Q: What is the target, and where is the site?

A: It is the putative HNH nuclease YajD, or possibly one domain of it. The site is a largely helical surface with an adjoining loop.

Q: The binder is an antibody Fv, with its heavy chain (HC) and light chain (LC) each numbered sequentially.

The target is: MEWPARYCAQHKSLEDTADEKKRDYWKYNHITRNRSVSKREQYKFYKTQQWKHLRQLVLDRDYYLCQYCKARGRLTQGNIVDHVVPIEADANGMSDASNLVTCCKSCHQAKTAWEKTYYGTGQSNVLKGSQRLRDVKRIVELIDRQQ

The starting design is: VH: EVQLQQSGAELVKPGASVKLSCTASGFVSNKQYVHWVKQRPEQGLEWIGRIKPANGDTKYDPKFQGKATITADTSSNTAYLQLSSLTSEDTAVYYCARGYLMQYWGQGTTLTVSS VL: DIVLTQSQKFMSTSVGDRVSVTCKASQNIYSFLAWYQQKPGQSPKALIYSASVRLSGVPDRFTGSGSGTDFTLTISNVQSEDLAEYFCQQMNSNPLTFGGGTKLEIK

How do they meet?

A: All structures and outcomes here are computed rather than measured, so real binding may differ. In CDR-H1, HC F27, S29 and K31 cover the target's Y63–L65 loop, and HC Q32 hydrogen-bonds to the backbone of target D60. In CDR-H3, HC Y100 hydrogen-bonds to target H53 and D60. HC L101 and LC Y49 flank target L57, while LC F32 rests on target Q50 and H53.

Q: Is the mutant with HC K31I and HC L101V predicted to be the better binder?

A: No, it is predicted worse. HC K31 originally lies against target Y64, and HC L101 against target L57. Both replacements are shorter and branch near the backbone, so they may not reach these partners. The mutant has no reliable pose, however, and neither mutation can be singled out.

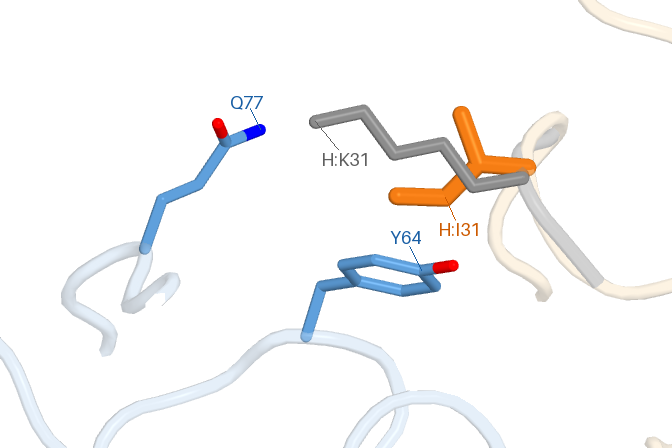
HC K31I is overlaid on the earlier pose near target Y64 and Q77, with the old side chain gray, the new one orange and target residues blue. The close-ups each come from a single predicted structure, whose polar contacts are dashed; the discussion ignores those that don't recur across predictions.

Q: I need a binder at least as good as the start. Does HC Q32L with LC S50W clear that bar?

A: Yes, it is predicted to match it. In a shifted pose, HC L32 touches target D60 and Y64 but cannot make glutamine's hydrogen bond. In CDR-L2, LC W50 reaches target Q50 and L54, where serine makes little contact. Gains may offset losses, and the start remains the working design.

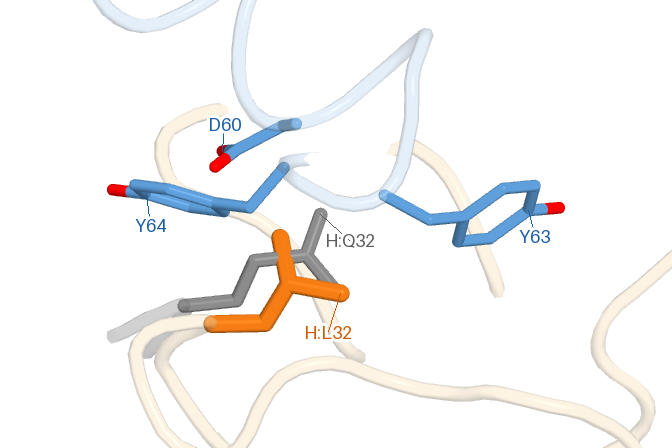
HC Q32L is shown near target D60, Y63 and Y64, with the old binder overlaid on the new pose.

Q: For HC Q32L with HC Q103N, which way does binding move?

A: Downward: predicted binding deteriorates, and no dependable pose emerges. HC Q103 in CDR-H3 only grazes target D60 and R61. Losing HC Q32's hydrogen bond, now without the tryptophan to compensate, is a plausible cause, though shortening HC Q103 may also matter.

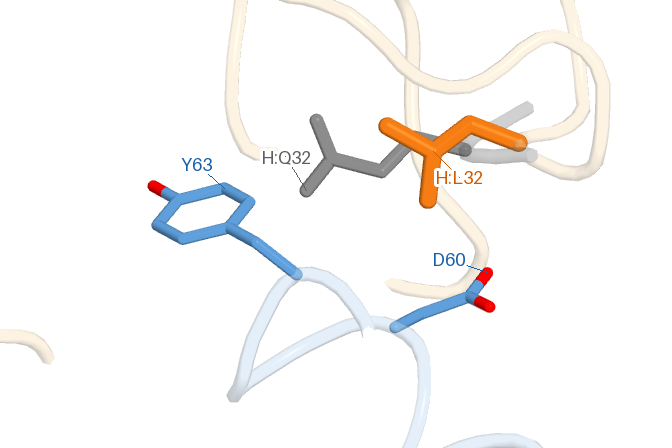
HC Q32L is shown beside target D60 and Y63.

Q: Is HC G99A with LC Y30F the better binder?

A: Yes, it is predicted better. Alanine adds a methyl group to CDR-H3 that meets target D60, which glycine hardly touches. In CDR-L1, LC Y30 has no stable partner, whereas the more hydrophobic phenylalanine settles against target F45. The pose shifts and some HC packing on target D60 and Y63 is lost. Either mutation could drive the gain, and both enter the working design.

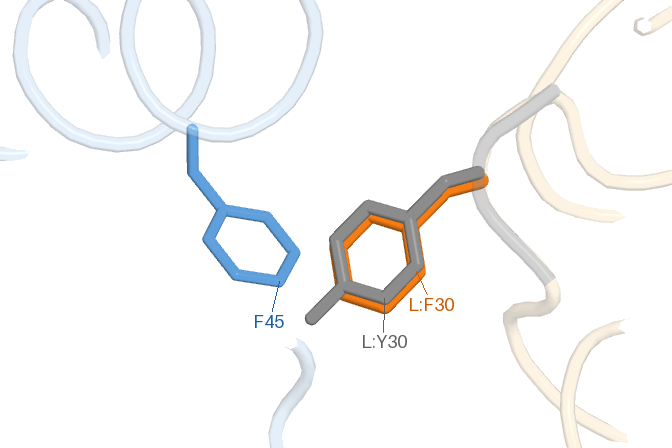
LC Y30F is shown near target F45, with the old binder overlaid on the new pose.

Q: Does HC K31D with HC Q32Y at least equal this working design?

A: No, its predicted binding falls far short. Both original residues lean on target Y64, and HC Q32 bonds to the target D60 backbone. The mutant cannot be placed reliably, but aspartate may be repelled by D60, and tyrosine may be too bulky to preserve the bond.

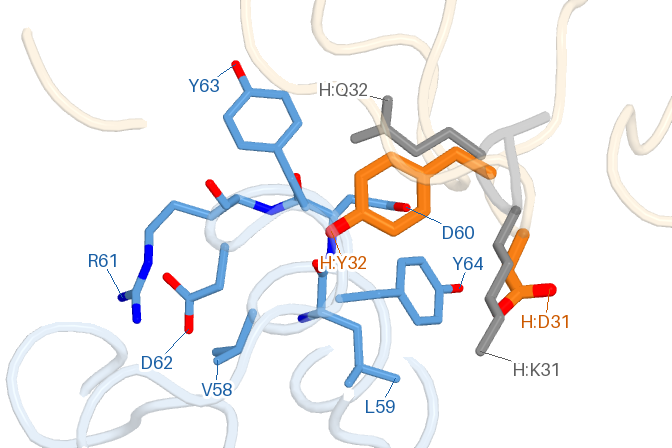
HC K31D and Q32Y are overlaid on the earlier pose beside target V58 through Y64.

Q: Which direction does HC S29W take binding?

A: Sharply downward, in the prediction. The small serine sits against target Y63 and Y64. Tryptophan probably crowds those rings or distorts CDR-H1, though there is no trustworthy pose to confirm it.

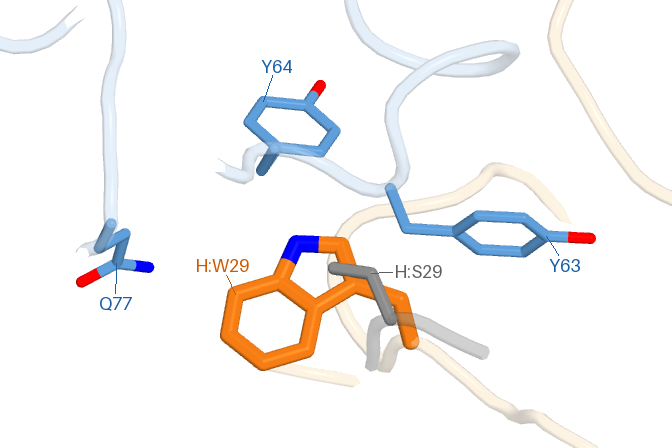
HC S29W is shown with target Y63, Y64 and Q77.

Q: Is LC S31N an improvement?

A: No, it is predicted comparable. This CDR-L1 serine rests on target Y46, while asparagine only brushes it, suggesting the contact contributes little. Serine stays.

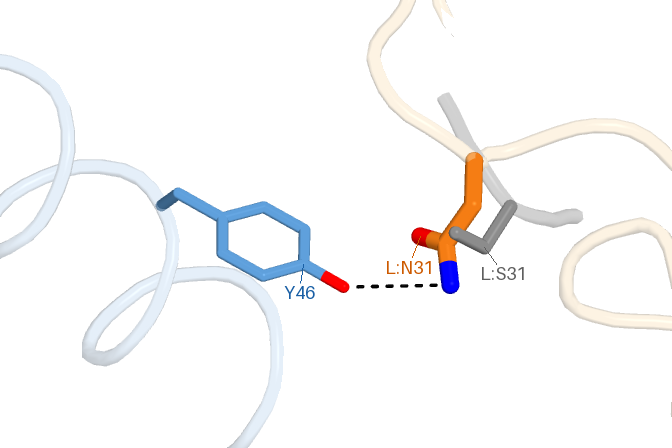
LC S31N is shown beside target Y46.

Q: Does LC M91Y meet the working design's standard?

A: Yes, and it is predicted to surpass it. Methionine in CDR-L3 scarcely reaches target H53. Tyrosine packs against that histidine and hydrogen-bonds to it through its own backbone. A rigid aromatic ring plausibly supports the histidine better than a flexible chain does. This mutation earns the credit alone and is kept.

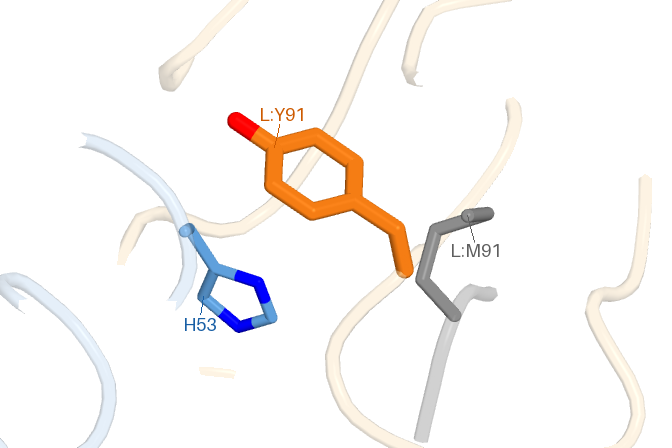
LC M91Y is shown beside target H53.

Q: Which way does binding go with LC F30Y and LC Y91T?

A: Downward: modelled binding weakens. LC F30 covers target F45 and Y46, but tyrosine merely skims Y46, perhaps because its hydroxyl is costly to bury. The small LC T91 loses the packing and hydrogen bond with target H53. Both aromatic contacts fade together, so the blame cannot be divided.

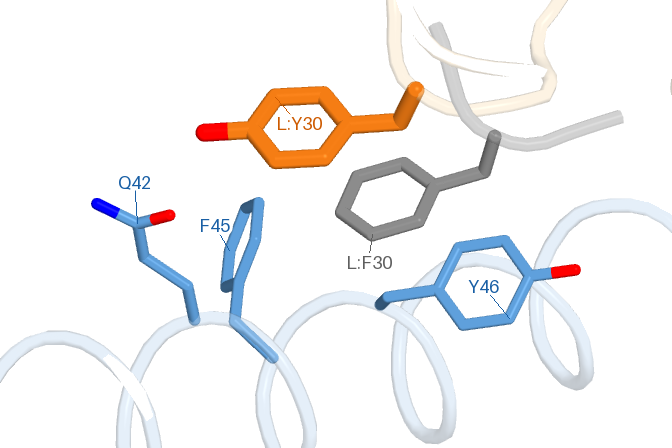
LC F30Y is shown with target Q42, F45 and Y46.

Q: Is HC F27Y predicted to bind better?

A: No, about the same. Phenylalanine lies on target Y63 and L65, while tyrosine only grazes Y63, and HC S29 moves from target Y63 to Y64. The contacts do not explain why the lost packing costs so little. Phenylalanine stays.

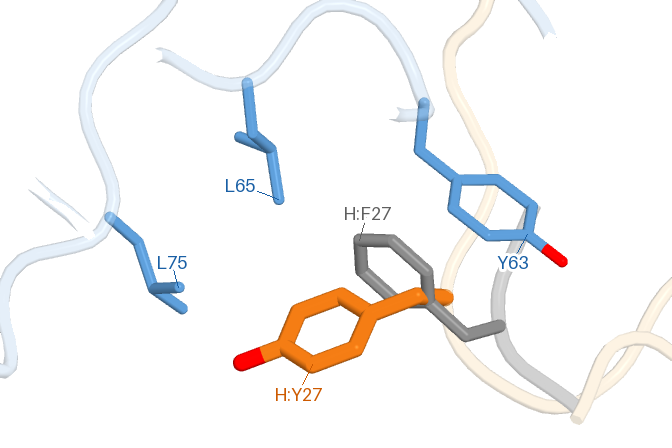
HC F27Y is shown with target Y63, L65 and L75.

Q: Does HC A99N with LC N92L clear the bar?

A: Yes, it is predicted to exceed it. HC N99 keeps alanine's contact with target D60. In CDR-L3, LC N92 hardly touches target H53, whereas leucine finds target Y28, a ring that suits a nonpolar partner. The pose shifts, moving HC Q32 from target Y63 to Y64 and breaking HC Y104's hydrogen bond to target Y63. The leucine contact is a tempting explanation, but no mutant isolates it. Both mutations join the working design.

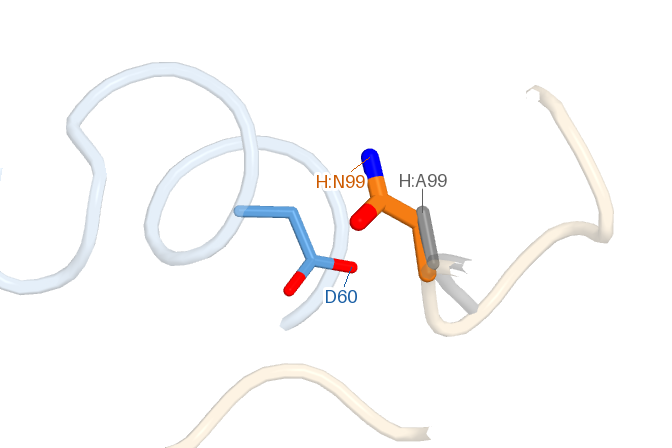
HC A99N is shown near target D60, with the old binder overlaid on the new pose.

Q: Does HC Y33G move binding up or down?

A: Neither, according to the prediction. This CDR-H1 tyrosine only brushes target Q56, and glycine makes no lasting contact. Although the pose shifts and HC Q32 leaves target Y64, the ring seems dispensable. The working design is unchanged.

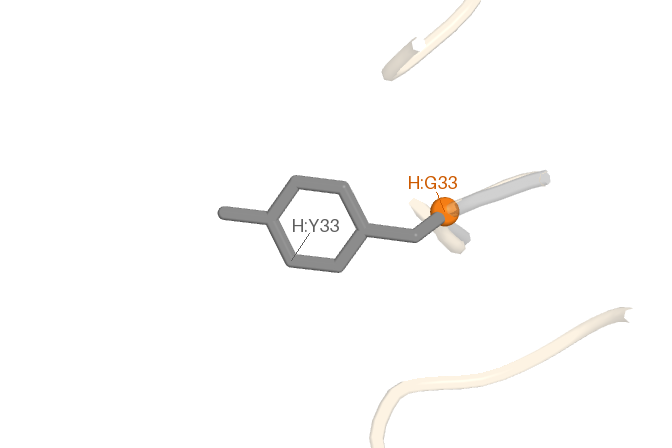
HC Y33G is shown with the old binder overlaid on the new pose and no target residue close enough to draw.

Q: Is HC S29D with LC Y49L the better binder?

A: No, it is predicted far worse, with no convincing pose. HC S29 normally touches target Y63, and the framework residue LC Y49 covers target L57. Aspartate may bury a charge against the aromatic loop, while leucine may leave a gap beside L57. Either could account for the drop.

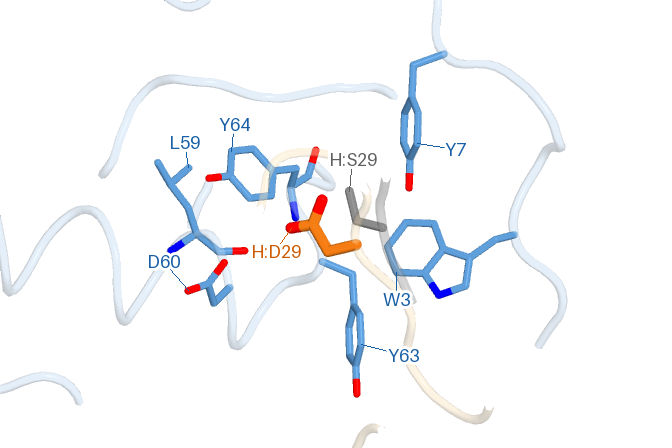
HC S29D is overlaid on the earlier pose near target residues including D60, Y63 and Y64.

Q: Does HC N30Y with HC Y100K hold its own against the working design?

A: No, it is expected to fall far short. HC N30 has no consistent partner, but HC Y100 packs against target H53 and Q56, hydrogen-bonds to H53, and bonds to target D60 through its own backbone. Lysine lacks the ring and hydroxyl, which probably matters most. Without a reliable pose or a single mutant, harm from HC N30Y remains possible.

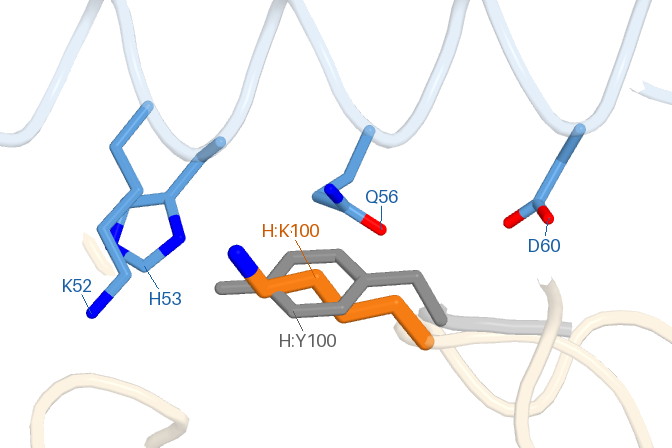
HC Y100K is overlaid on the earlier pose near target K52, H53, Q56 and D60.

Q: What is the direction of any change for LC S31M with LC S93L?

A: No directional change is predicted. Each serine makes only a glancing contact, whereas LC M31 lies on target Y46 and Q50, and LC L93 on target D24, Y25 and Y28. The shifted pose also adds a salt bridge from HC K59 to target E20. The contacts leave the lack of gain unexplained, and neither mutation is kept.

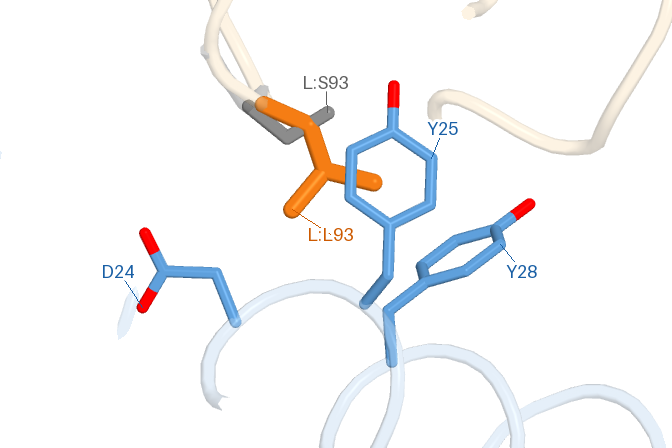
LC S93L is shown near target D24, Y25 and Y28, with the old binder overlaid on the new pose.

Q: Is HC Q32L with LC S93E an improvement?

A: No, it is predicted worse. HC L32 touches target D60, Y63 and Y64 but gives up the hydrogen bond to the D60 backbone. LC E93 loses serine's faint contact with target Y28 and finds no steady partner. Extra packing may not replace that bond, though the unpaired charge could also hurt.

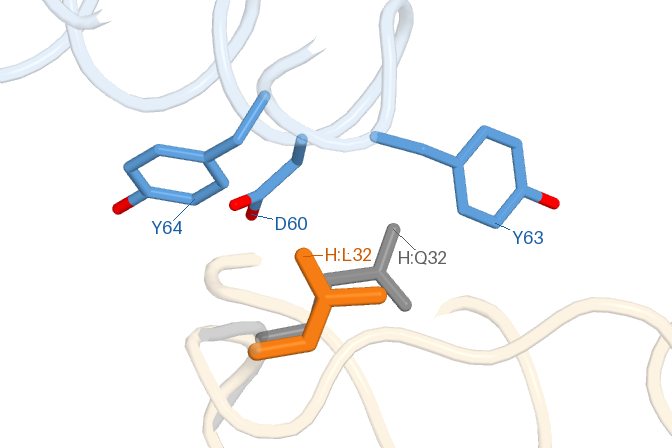
HC Q32L is shown with target D60, Y63 and Y64.

Q: Which design is best overall?

A: It is the one carrying HC G99N and LC Y30F, M91Y and N92L. It is predicted to bind far better than the start, with moderate confidence in the modelled interface.

Its sequence is: VH: EVQLQQSGAELVKPGASVKLSCTASGFVSNKQYVHWVKQRPEQGLEWIGRIKPANGDTKYDPKFQGKATITADTSSNTAYLQLSSLTSEDTAVYYCARNYLMQYWGQGTTLTVSS VL: DIVLTQSQKFMSTSVGDRVSVTCKASQNIFSFLAWYQQKPGQSPKALIYSASVRLSGVPDRFTGSGSGTDFTLTISNVQSEDLAEYFCQQYLSNPLTFGGGTKLEIK

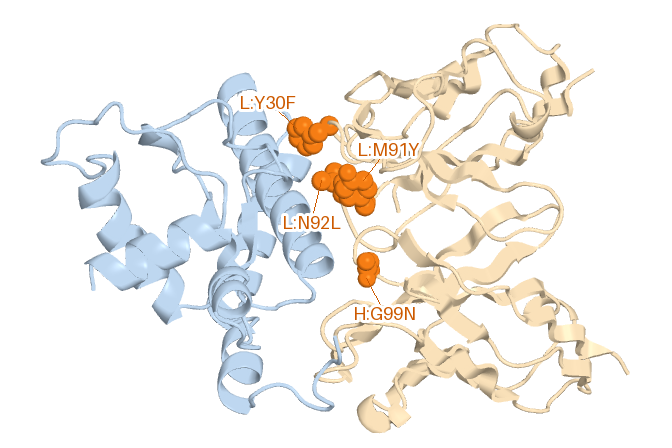
The whole final complex shows the target in pale blue, the binder in pale orange and the side chains that differ from the start as orange spheres.

Q: What does this target want from a binder?

A: The predictions favor hydrophobic and aromatic LC side chains against the rings on the target's helices: phenylalanine at LC 30 for target F45 and Y46, tyrosine at LC 91 for target H53, and leucine at LC 92 for target Y28. Only the tyrosine's benefit is shown in isolation.

They also favor keeping the hydrogen bonds of HC Q32 and Y100 around target D60 and H53, with HC N99 alongside, and a small HC S29 beside target Y63. The best design retains HC K31 on target Y64, HC L101 and LC Y49 around target L57, and LC F32 along the helix from target Y46 to H53. HC K52 forms a salt bridge with target E15.

The predictions argue against bulk at HC 29 and, less certainly because the mutations are paired, against acidic residues at HC 29 or 31, lysine at HC 100 and smaller side chains around target L57. Added contact alone, as at LC 31 and 93, does not ensure better predicted binding.